Side-chain variants of a minibinder modelled against SlyA

The surface that this 82-residue minibinder covers on SlyA, a transcriptional regulator from Betaproteobacteria, is made up of several helical segments and the loops beside them. Phenylalanine and leucine side chains lie toward one end, while the rest includes polar and charged groups and exposed backbone. All structures and binding outcomes described here are computed predictions, not measurements.

Target sequence: MTQMPAPKTRKAAAASTPKPAVPAKLDFDLLPGLIGYQLRLTQLAIFGDFGHSLLDQAISPGRFGVLVLIGANPGMTQSRLALATQLDRSTMVAVIDQLEARHLVERRSAPNDRRSNALWLTEDGKKLLRAMKRRVRAHETHIAAALGDDDTARLIDMLARIRKHLQPKQAGQD

Starting binder sequence: MSEEERAALLEYLRRPINDLAYEKNDMLFAAIQVELNLKNYDKLSEEDKEDLKKKIEEFKQARKEVEAVVERILDTIDKLMQ

Co-folded model of the target and the binder:
Amino acid sequence: MTQMPAPKTRKAAAASTPKPAVPAKLDFDLLPGLIGYQLRLTQLAIFGDFGHSLLDQAISPGRFGVLVLIGANPGMTQSRLALATQLDRSTMVAVIDQLEARHLVERRSAPNDRRSNALWLTEDGKKLLRAMKRRVRAHETHIAAALGDDDTARLIDMLARIRKHLQPKQAGQD
Amino acid sequence: MSEEERAALLEYLRRPINDLAYEKNDMLFAAIQVELNLKNYDKLSEEDKEDLKKKIEEFKQARKEVEAVVERILDTIDKLMQ
Repeated sequence: MTQMPAPKTRKAAAASTPKPAVPAKLDFDLLPGLIGYQLRLTQLAIFGDFGHSLLDQAISPGRFGVLVLIGANPGMTQSRLALATQLDRSTMVAVIDQLEARHLVERRSAPNDRRSNALWLTEDGKKLLRAMKRRVRAHETHIAAALGDDDTARLIDMLARIRKHLQPKQAGQD
Repeated sequence: MSEEERAALLEYLRRPINDLAYEKNDMLFAAIQVELNLKNYDKLSEEDKEDLKKKIEEFKQARKEVEAVVERILDTIDKLMQ
């Protein structure tokens, strides 16, 4: 039975005042209301938080994604991997070179095309991928704690909807 | 998806700007890892200081990857302007 109260209009006043760590003389104008501004700040916070607990030999987010795809699709060629990740072939070659130099991935000739490079994880690559997946899942749970499961799923969906809206219309559709 | 639509999408997906977004994101991550460790340098163990040296080398390598993509973008621009 609580009502009424006059709210602590301090909440209302706080709604009109920006973050307290910001110098009082700065006015950020329209920036906090922009999706792109918030996305940039959120990425910085997520990357900082992920690395805060670790000085270990983790791989970068981009190389992690490539390891995930190779592990899920053993024997996939470099050409198909470049297509799946939307990367140019030369960029993918450089990424795979780096992973191979770290003994995480190996190239093999494809059975029916000696010119193709088919990709597998090494045993060290499998071990690293398992460890990184555990950490990535734990970090995702940590981030999601601010929102709860339903709002996390909604956020992911909303971001995907923005990307789809901004992509060029495909030929012959609609 | 038709084969023509797949071919067009493949050509679209190979644009060097996508490569830049990919490599600069890794460079940003590497820079943040270095900054966080420097901010807490006095609290790092000797093993952690050695790992920091490895993080610095990763940042330097990530810069080289971004520079390589930038060069390809500039070359592509030159070809398109001929």

The binder meets this surface mainly through its first helix, with further contacts from its second. Each candidate is made from the best design so far and compared with it, and every change is to the binder.

For binding to the target, D51Q is predicted to be neutral. In the binder's second helix, Asp51 hydrogen bonds to target Gln57, whereas the glutamine bonds to the backbone of target Leu55. One polar contact apparently substitutes for another, and the starting design is retained.

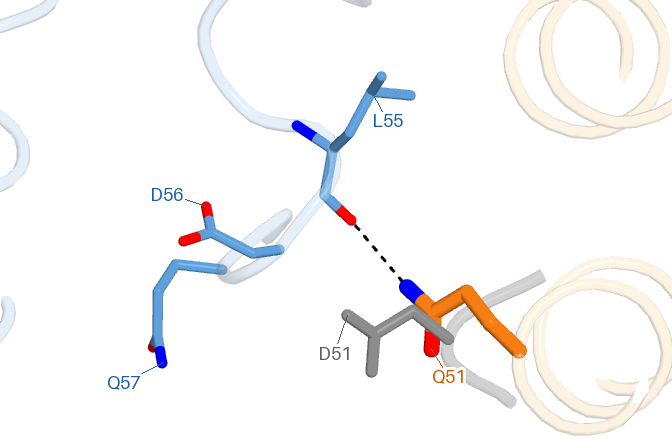
D51Q near target Leu55, Asp56 and Gln57, with the old side chain in gray, the new one in orange and target residues in blue. In every panel, a dashed line is a polar contact in that particular model; the discussion ignores those that don't recur across predictions.

If N25Y+D48L is introduced, the expected result is impaired binding. Binder Asn25, in the first helix, hydrogen bonds to target Gln43 and rests against target Phe47, while binder Asp48, in the second, has no stable partner on the target. The candidate cannot be placed reliably, so its new contacts are unknown. Tyrosine may be too bulky here, but the two changes cannot be separated, and neither is kept.

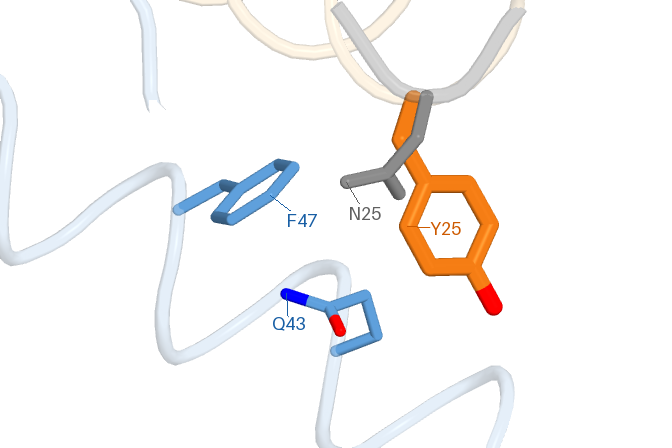
N25Y with target Gln43 and Phe47.

The E65K change seems to hurt predicted binding. It removes the hydrogen bond from Glu65, in the binder's second helix, to target Gln98, and leaves the arrangement of the complex uncertain. Target Arg63 lies nearby, so replacing a negative charge with a positive one plausibly introduces repulsion. The glutamate stays.

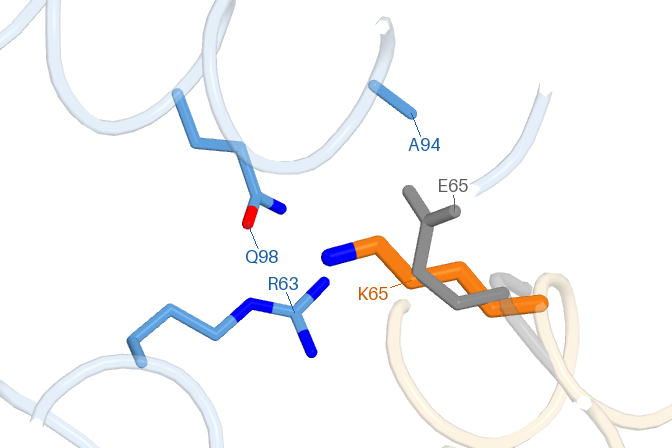
E65K with target Arg63, Ala94 and Gln98.

The N25K+D48N candidate is modelled as binding far more loosely than the best design so far, and is set aside. It again removes the asparagine that meets target Gln43 and Phe47, and no dependable bound structure emerges. A long, charged lysine may be a poor substitute for that compact amide, although this pair alone cannot show which change is responsible.

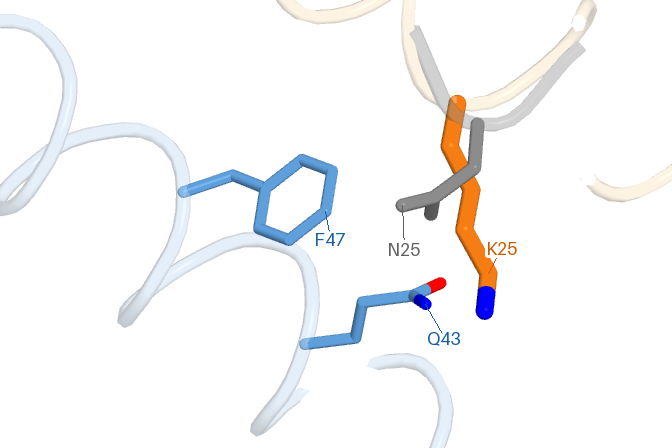
N25K with target Gln43 and Phe47.

For binding to the target, D19L is computed to be detrimental. Asp19, in the binder's first helix, sits close to the like charge of target Asp88, but also hydrogen bonds to that residue's backbone and to target Thr91. Leucine removes the charge at the price of any side-chain hydrogen bonding, which may be the greater loss. Its own contacts cannot be established, and it is not kept.

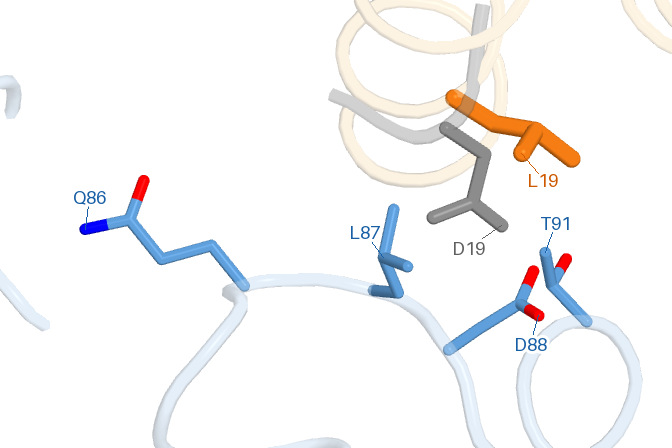
D19L with target Leu87, Asp88 and Thr91.

If D51S is introduced, the predicted verdict is improvement. The binder gives up the hydrogen bond from Asp51 to target Gln57, and the serine only grazes target Leu55, so the contacts do not explain the gain. Since glutamine also removed the charge and brought no benefit, small size may matter. D51S is carried forward.

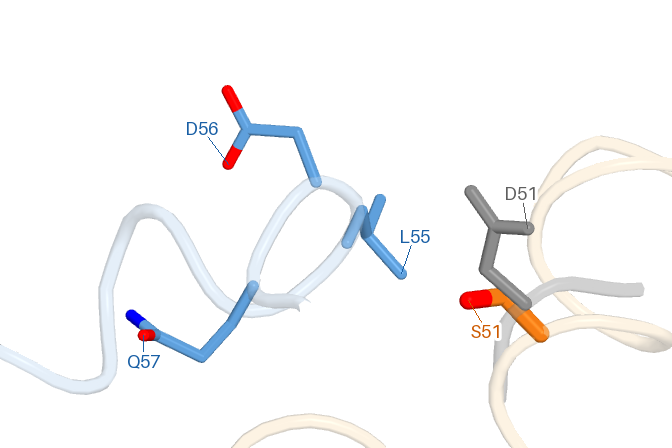
D51S with target Leu55, Asp56 and Gln57.

The P16L+D19S pair seems to help greatly in the predictions. In the binder's first helix, Pro16 has no steady contact, whereas Leu16 lies against target Asp88. Binder Ser19 keeps the hydrogen bond to the Asp88 backbone and replaces the charge conflict with a hydrogen bond to its side chain, while still touching target Thr91 without bonding to it. Binder Tyr12 and Arg15 also come to rest on Asp88, and binder Glu23 on Thr91, although binder Arg72 loses its hydrogen bond to target Ser90.

Serine plausibly relieves the repulsion while preserving the polar bonding that leucine could not offer at position 19. Removing a proline may also make the helix more regular. The share due to each change is unknown, and both enter the best design so far.

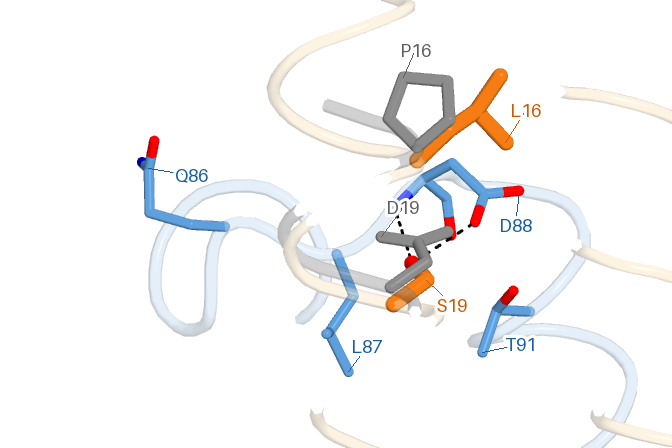
P16L+D19S with target Gln86, Leu87, Asp88 and Thr91.

With S19K+R72Y, binding is expected to be far looser than for the best design so far. The binder loses both the Ser19 hydrogen bonds to target Asp88 and the salt bridge that Arg72 makes to the same residue from the second helix. Lysine might in principle pair with an aspartate, but the complex is too uncertain to show such a contact. Disturbing two partners of Asp88 at once probably explains the result, and the pair is dropped.

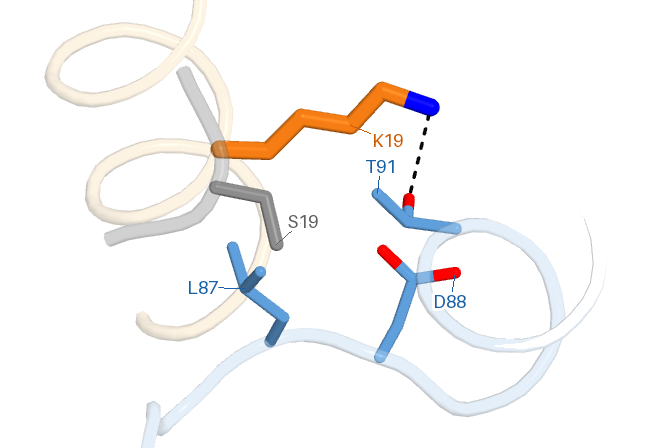
S19K with target Leu87, Asp88 and Thr91.

For binding to the target, E23D is predicted to be strongly detrimental. Glu23, in the binder's first helix, forms a salt bridge with target Arg63 and leans on target Thr91. Aspartate loses the bridge and scarcely reaches the threonine, and binder Asp26 also stops packing against target Ser60. The charge is unchanged and the side chain is just one methylene shorter, so reach appears decisive. Glu23 stays.

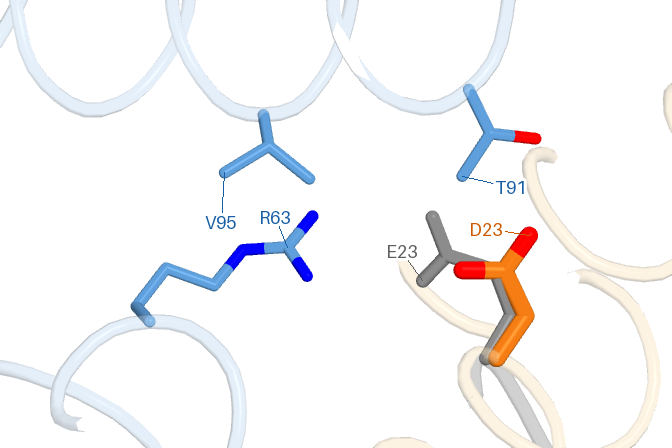
E23D with target Arg63, Thr91 and Val95.

If I32T is introduced, no real change in binding is expected. Threonine contacts target Phe47 from the first helix, as isoleucine does. Nearby, binder Phe29 gains contact with target Ser60, while binder Leu28 parts from target Leu44. Position 32 seems to accept a smaller, more polar residue, but the change is not adopted.

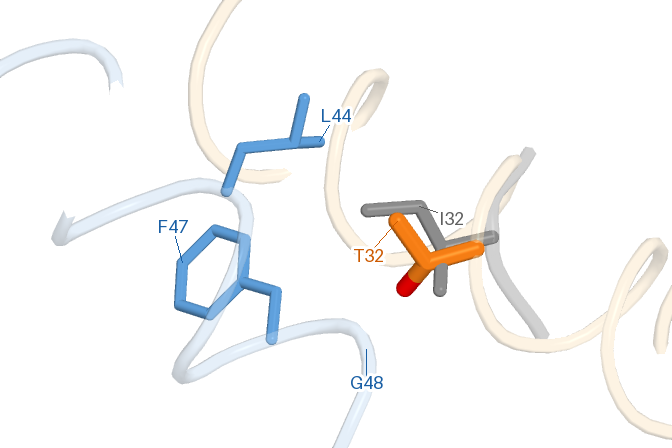
I32T with target Leu44, Phe47 and Gly48.

The D26N+L28M pair, both in the first helix, seems to hurt modelled binding. Binder Asp26 hydrogen bonds to target Ser60 and the backbone of target Gly62, and forms a salt bridge with target Arg63. Asparagine keeps only the Ser60 bond, whereas binder Met28 covers target Leu44 and Phe47 as leucine does. New contacts elsewhere, including a hydrogen bond from binder Tyr22 to target Arg63, do not compensate. The lost carboxylate is the likelier cause, though it is not tested alone, and neither change is kept.

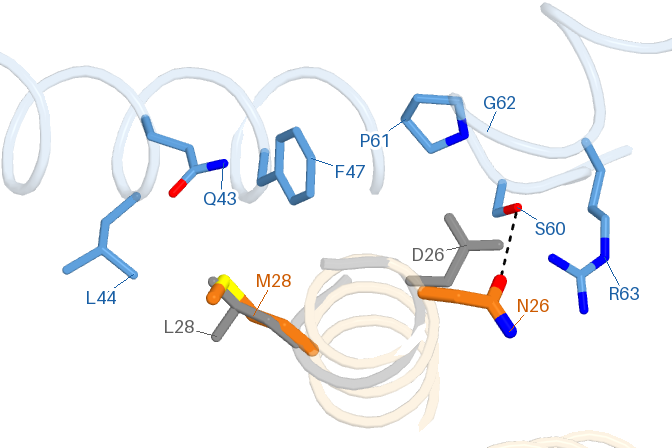
D26N+L28M with target Leu44, Phe47, Ser60, Gly62 and Arg63.

The Y22K+F29W candidate is predicted to bind far more weakly than the best design so far. In the first helix, binder Tyr22 hydrogen bonds to the backbone of target Gly62 and sits against target Gly62, Leu87 and Val95. Lysine loses the bond and the valine contact, and brings a positive charge near target Arg63. Binder Trp29 keeps the phenylalanine's contacts with target Phe47, Phe50, Leu54 and Pro61 and adds Ser60. This points toward the lysine, although a cost from the larger ring cannot be excluded. Both changes are discarded.

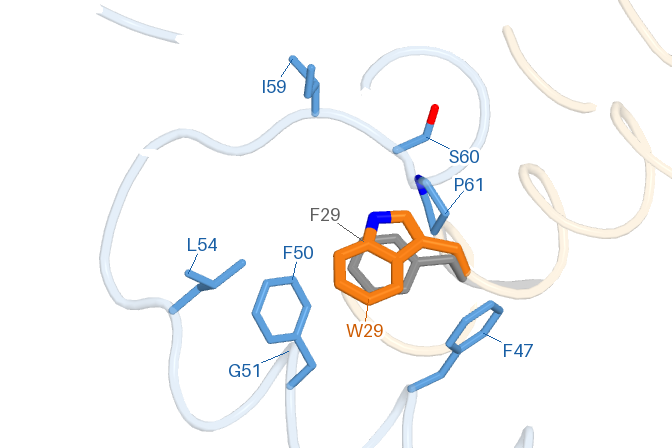
F29W with target Phe47, Phe50, Leu54, Ser60 and Pro61.

For binding to the target, I32K is computed to be neutral. Lysine lies against target Phe47 just as isoleucine does, presumably through the hydrocarbon part of its side chain. Together with the threonine result, this suggests a permissive position where a polar group can still reach water. Isoleucine remains.

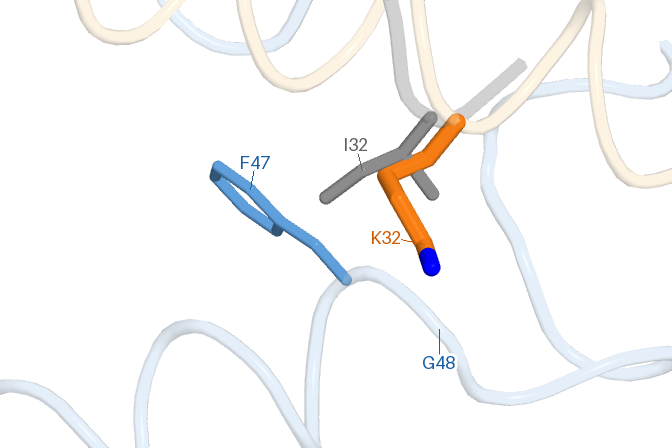
I32K with target Phe47 and Gly48.

If N25S+F29D is introduced, the predicted verdict is impairment. Binder Ser25 only brushes target Gln43 and Phe47, without the asparagine's hydrogen bond. Binder Asp29 still meets target Phe47 and Pro61, but no longer Phe50 or Leu54. Both side chains are smaller than before, and a carboxylate is costly to strip of water against a hydrophobic patch. Either change could contribute, and neither is retained.

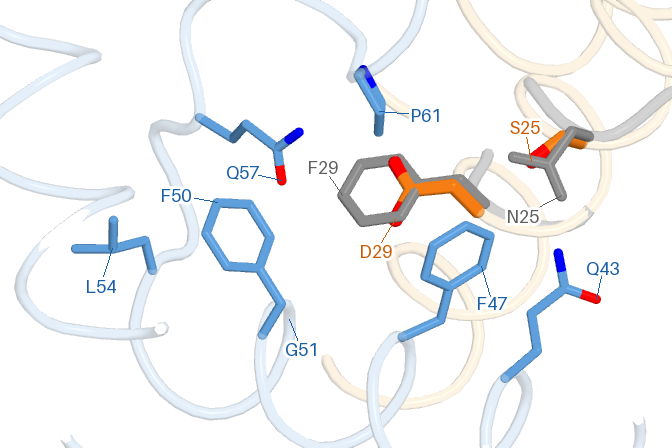
N25S+F29D with target Gln43, Phe47, Phe50, Leu54 and Pro61.

The N37G+E65D pair seems to help predicted binding. Binder position 37, in the first helix, is marginal throughout: asparagine skims target Leu55, and glycine skims target Leu54. Binder Asp65 keeps the hydrogen bond to target Gln98 and gains a salt bridge with target Arg63. Packing also appears between binder Phe29 and target Ser60, and between binder Lys55 and target Gln57. The new bridge is a plausible explanation, consistent with the poor result for lysine at position 65, but its effect is not isolated. Both changes are carried forward.

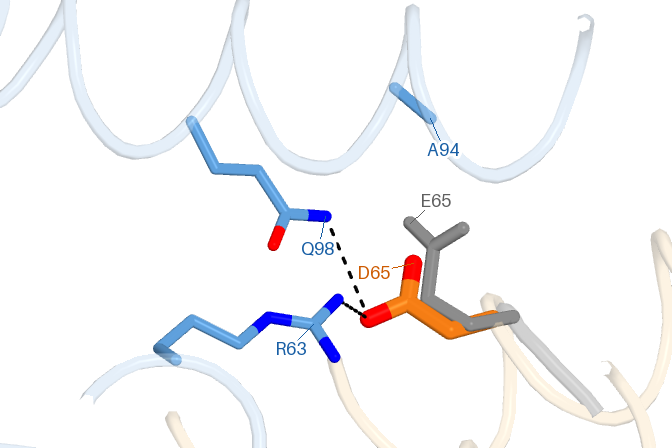
E65D with target Arg63, Ala94 and Gln98.

With Y12R, binding is expected to be on par with the best design so far. Tyr12, in the binder's first helix, touches target Asp88, but arginine finds no stable contact despite its complementary charge. The salt bridge from binder Arg72 to Asp88 disappears, as does some packing on target Gln86 and Gln57, while binder Ser19 gains a hydrogen bond to target Thr91. The contacts do not make clear why these losses cost so little. Tyrosine is retained.

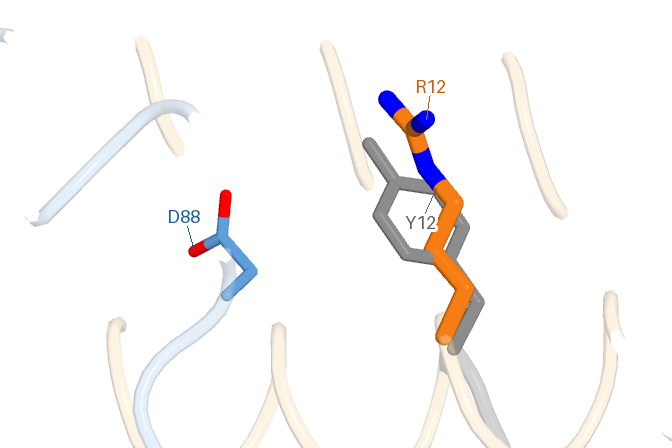
Y12R with target Asp88.

For binding to the target, Q33Y+D48W is predicted to be detrimental. Binder Gln33, in the first helix, and Asp48, in the second, make only glancing contacts. The tyrosine settles against target Leu55 and Gln57 and the tryptophan against target Leu55 and Asp56, while binder Lys55 loses its packing on Gln57. The added contact does not account for the decline, though two large rings may crowd this edge of the site. The pair is not kept.

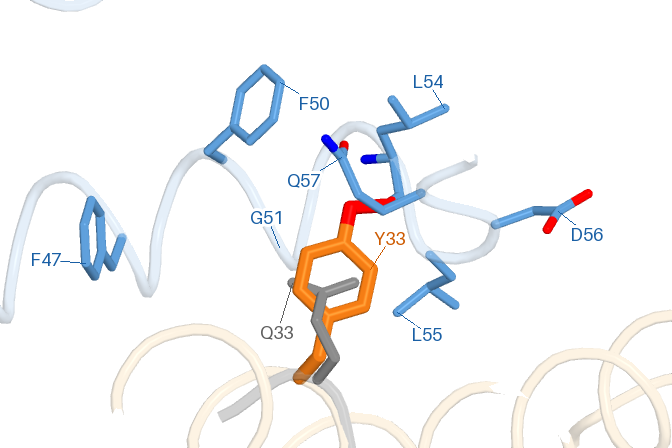
Q33Y with target Phe47, Gly51, Leu54, Leu55 and Gln57.

If D48N is introduced, modelled binding is essentially unchanged. The faint contact between binder Asp48 and target Leu55 disappears, along with the packing of binder Lys55 on target Gln57, and the aspartate is retained. This tolerance suggests that lysine caused most of the large decline with N25K+D48N, although that pair was tested in an earlier design.

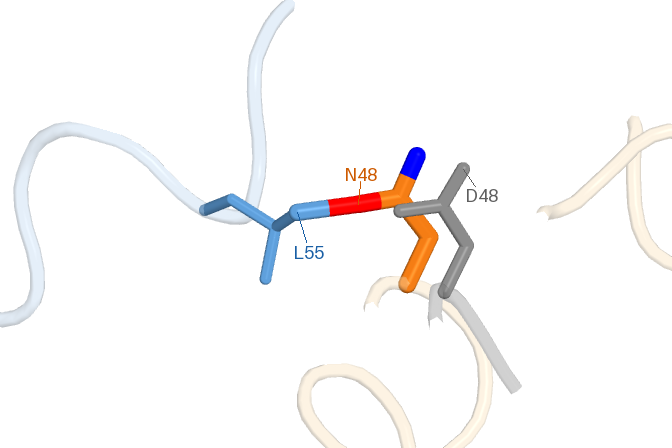
D48N with target Leu55.

The best design overall carries P16L+D19S+N37G+D51S+E65D. It ranks far above the starting design in predicted binding, and its interface is modelled with confidence.

Final binder sequence: MSEEERAALLEYLRRLINSLAYEKNDMLFAAIQVELGLKNYDKLSEEDKESLKKKIEEFKQARKDVEAVVERILDTIDKLMQ

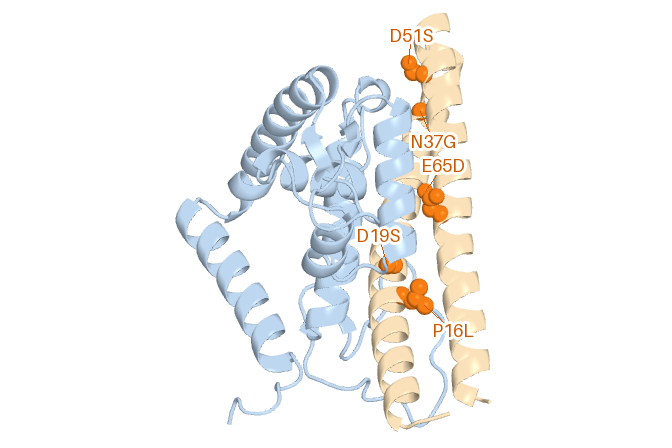
The whole final complex, with the target in pale blue, the binder in pale orange and the side chains that differ from the start as orange spheres.

Against this surface of SlyA, the predictions favor a binder whose first helix matches three neighboring regions. At the hydrophobic patch around target Phe47 and Phe50, they favor phenylalanine at binder position 29, supported by Leu28 and by an Asn25 that hydrogen bonds to target Gln43. Around target Gly62 and Arg63, they favor tyrosine at binder position 22 and acidic side chains of suitable length: glutamate at 23 and aspartate at 26 and 65. At the loop bearing target Asp88, they favor a small, uncharged hydrogen bonder, serine, at binder position 19, accompanied by leucine at 16 and arginine at 72. Many of these preferences rest on paired changes, so they are less certain than the preference for Glu23.

Toward the margins, the predictions favor serine at binder position 51 and tolerate the single changes tried at 12, 32 and 48. They disfavor positive charge near target Arg63, shortening or neutralizing the binder's acids at 23 and 26 respectively, and leucine or lysine at binder position 19. Candidates that replace binder Asn25, put a carboxylate on the hydrophobic patch or add large rings together beside target Leu55 are also predicted to bind more weakly.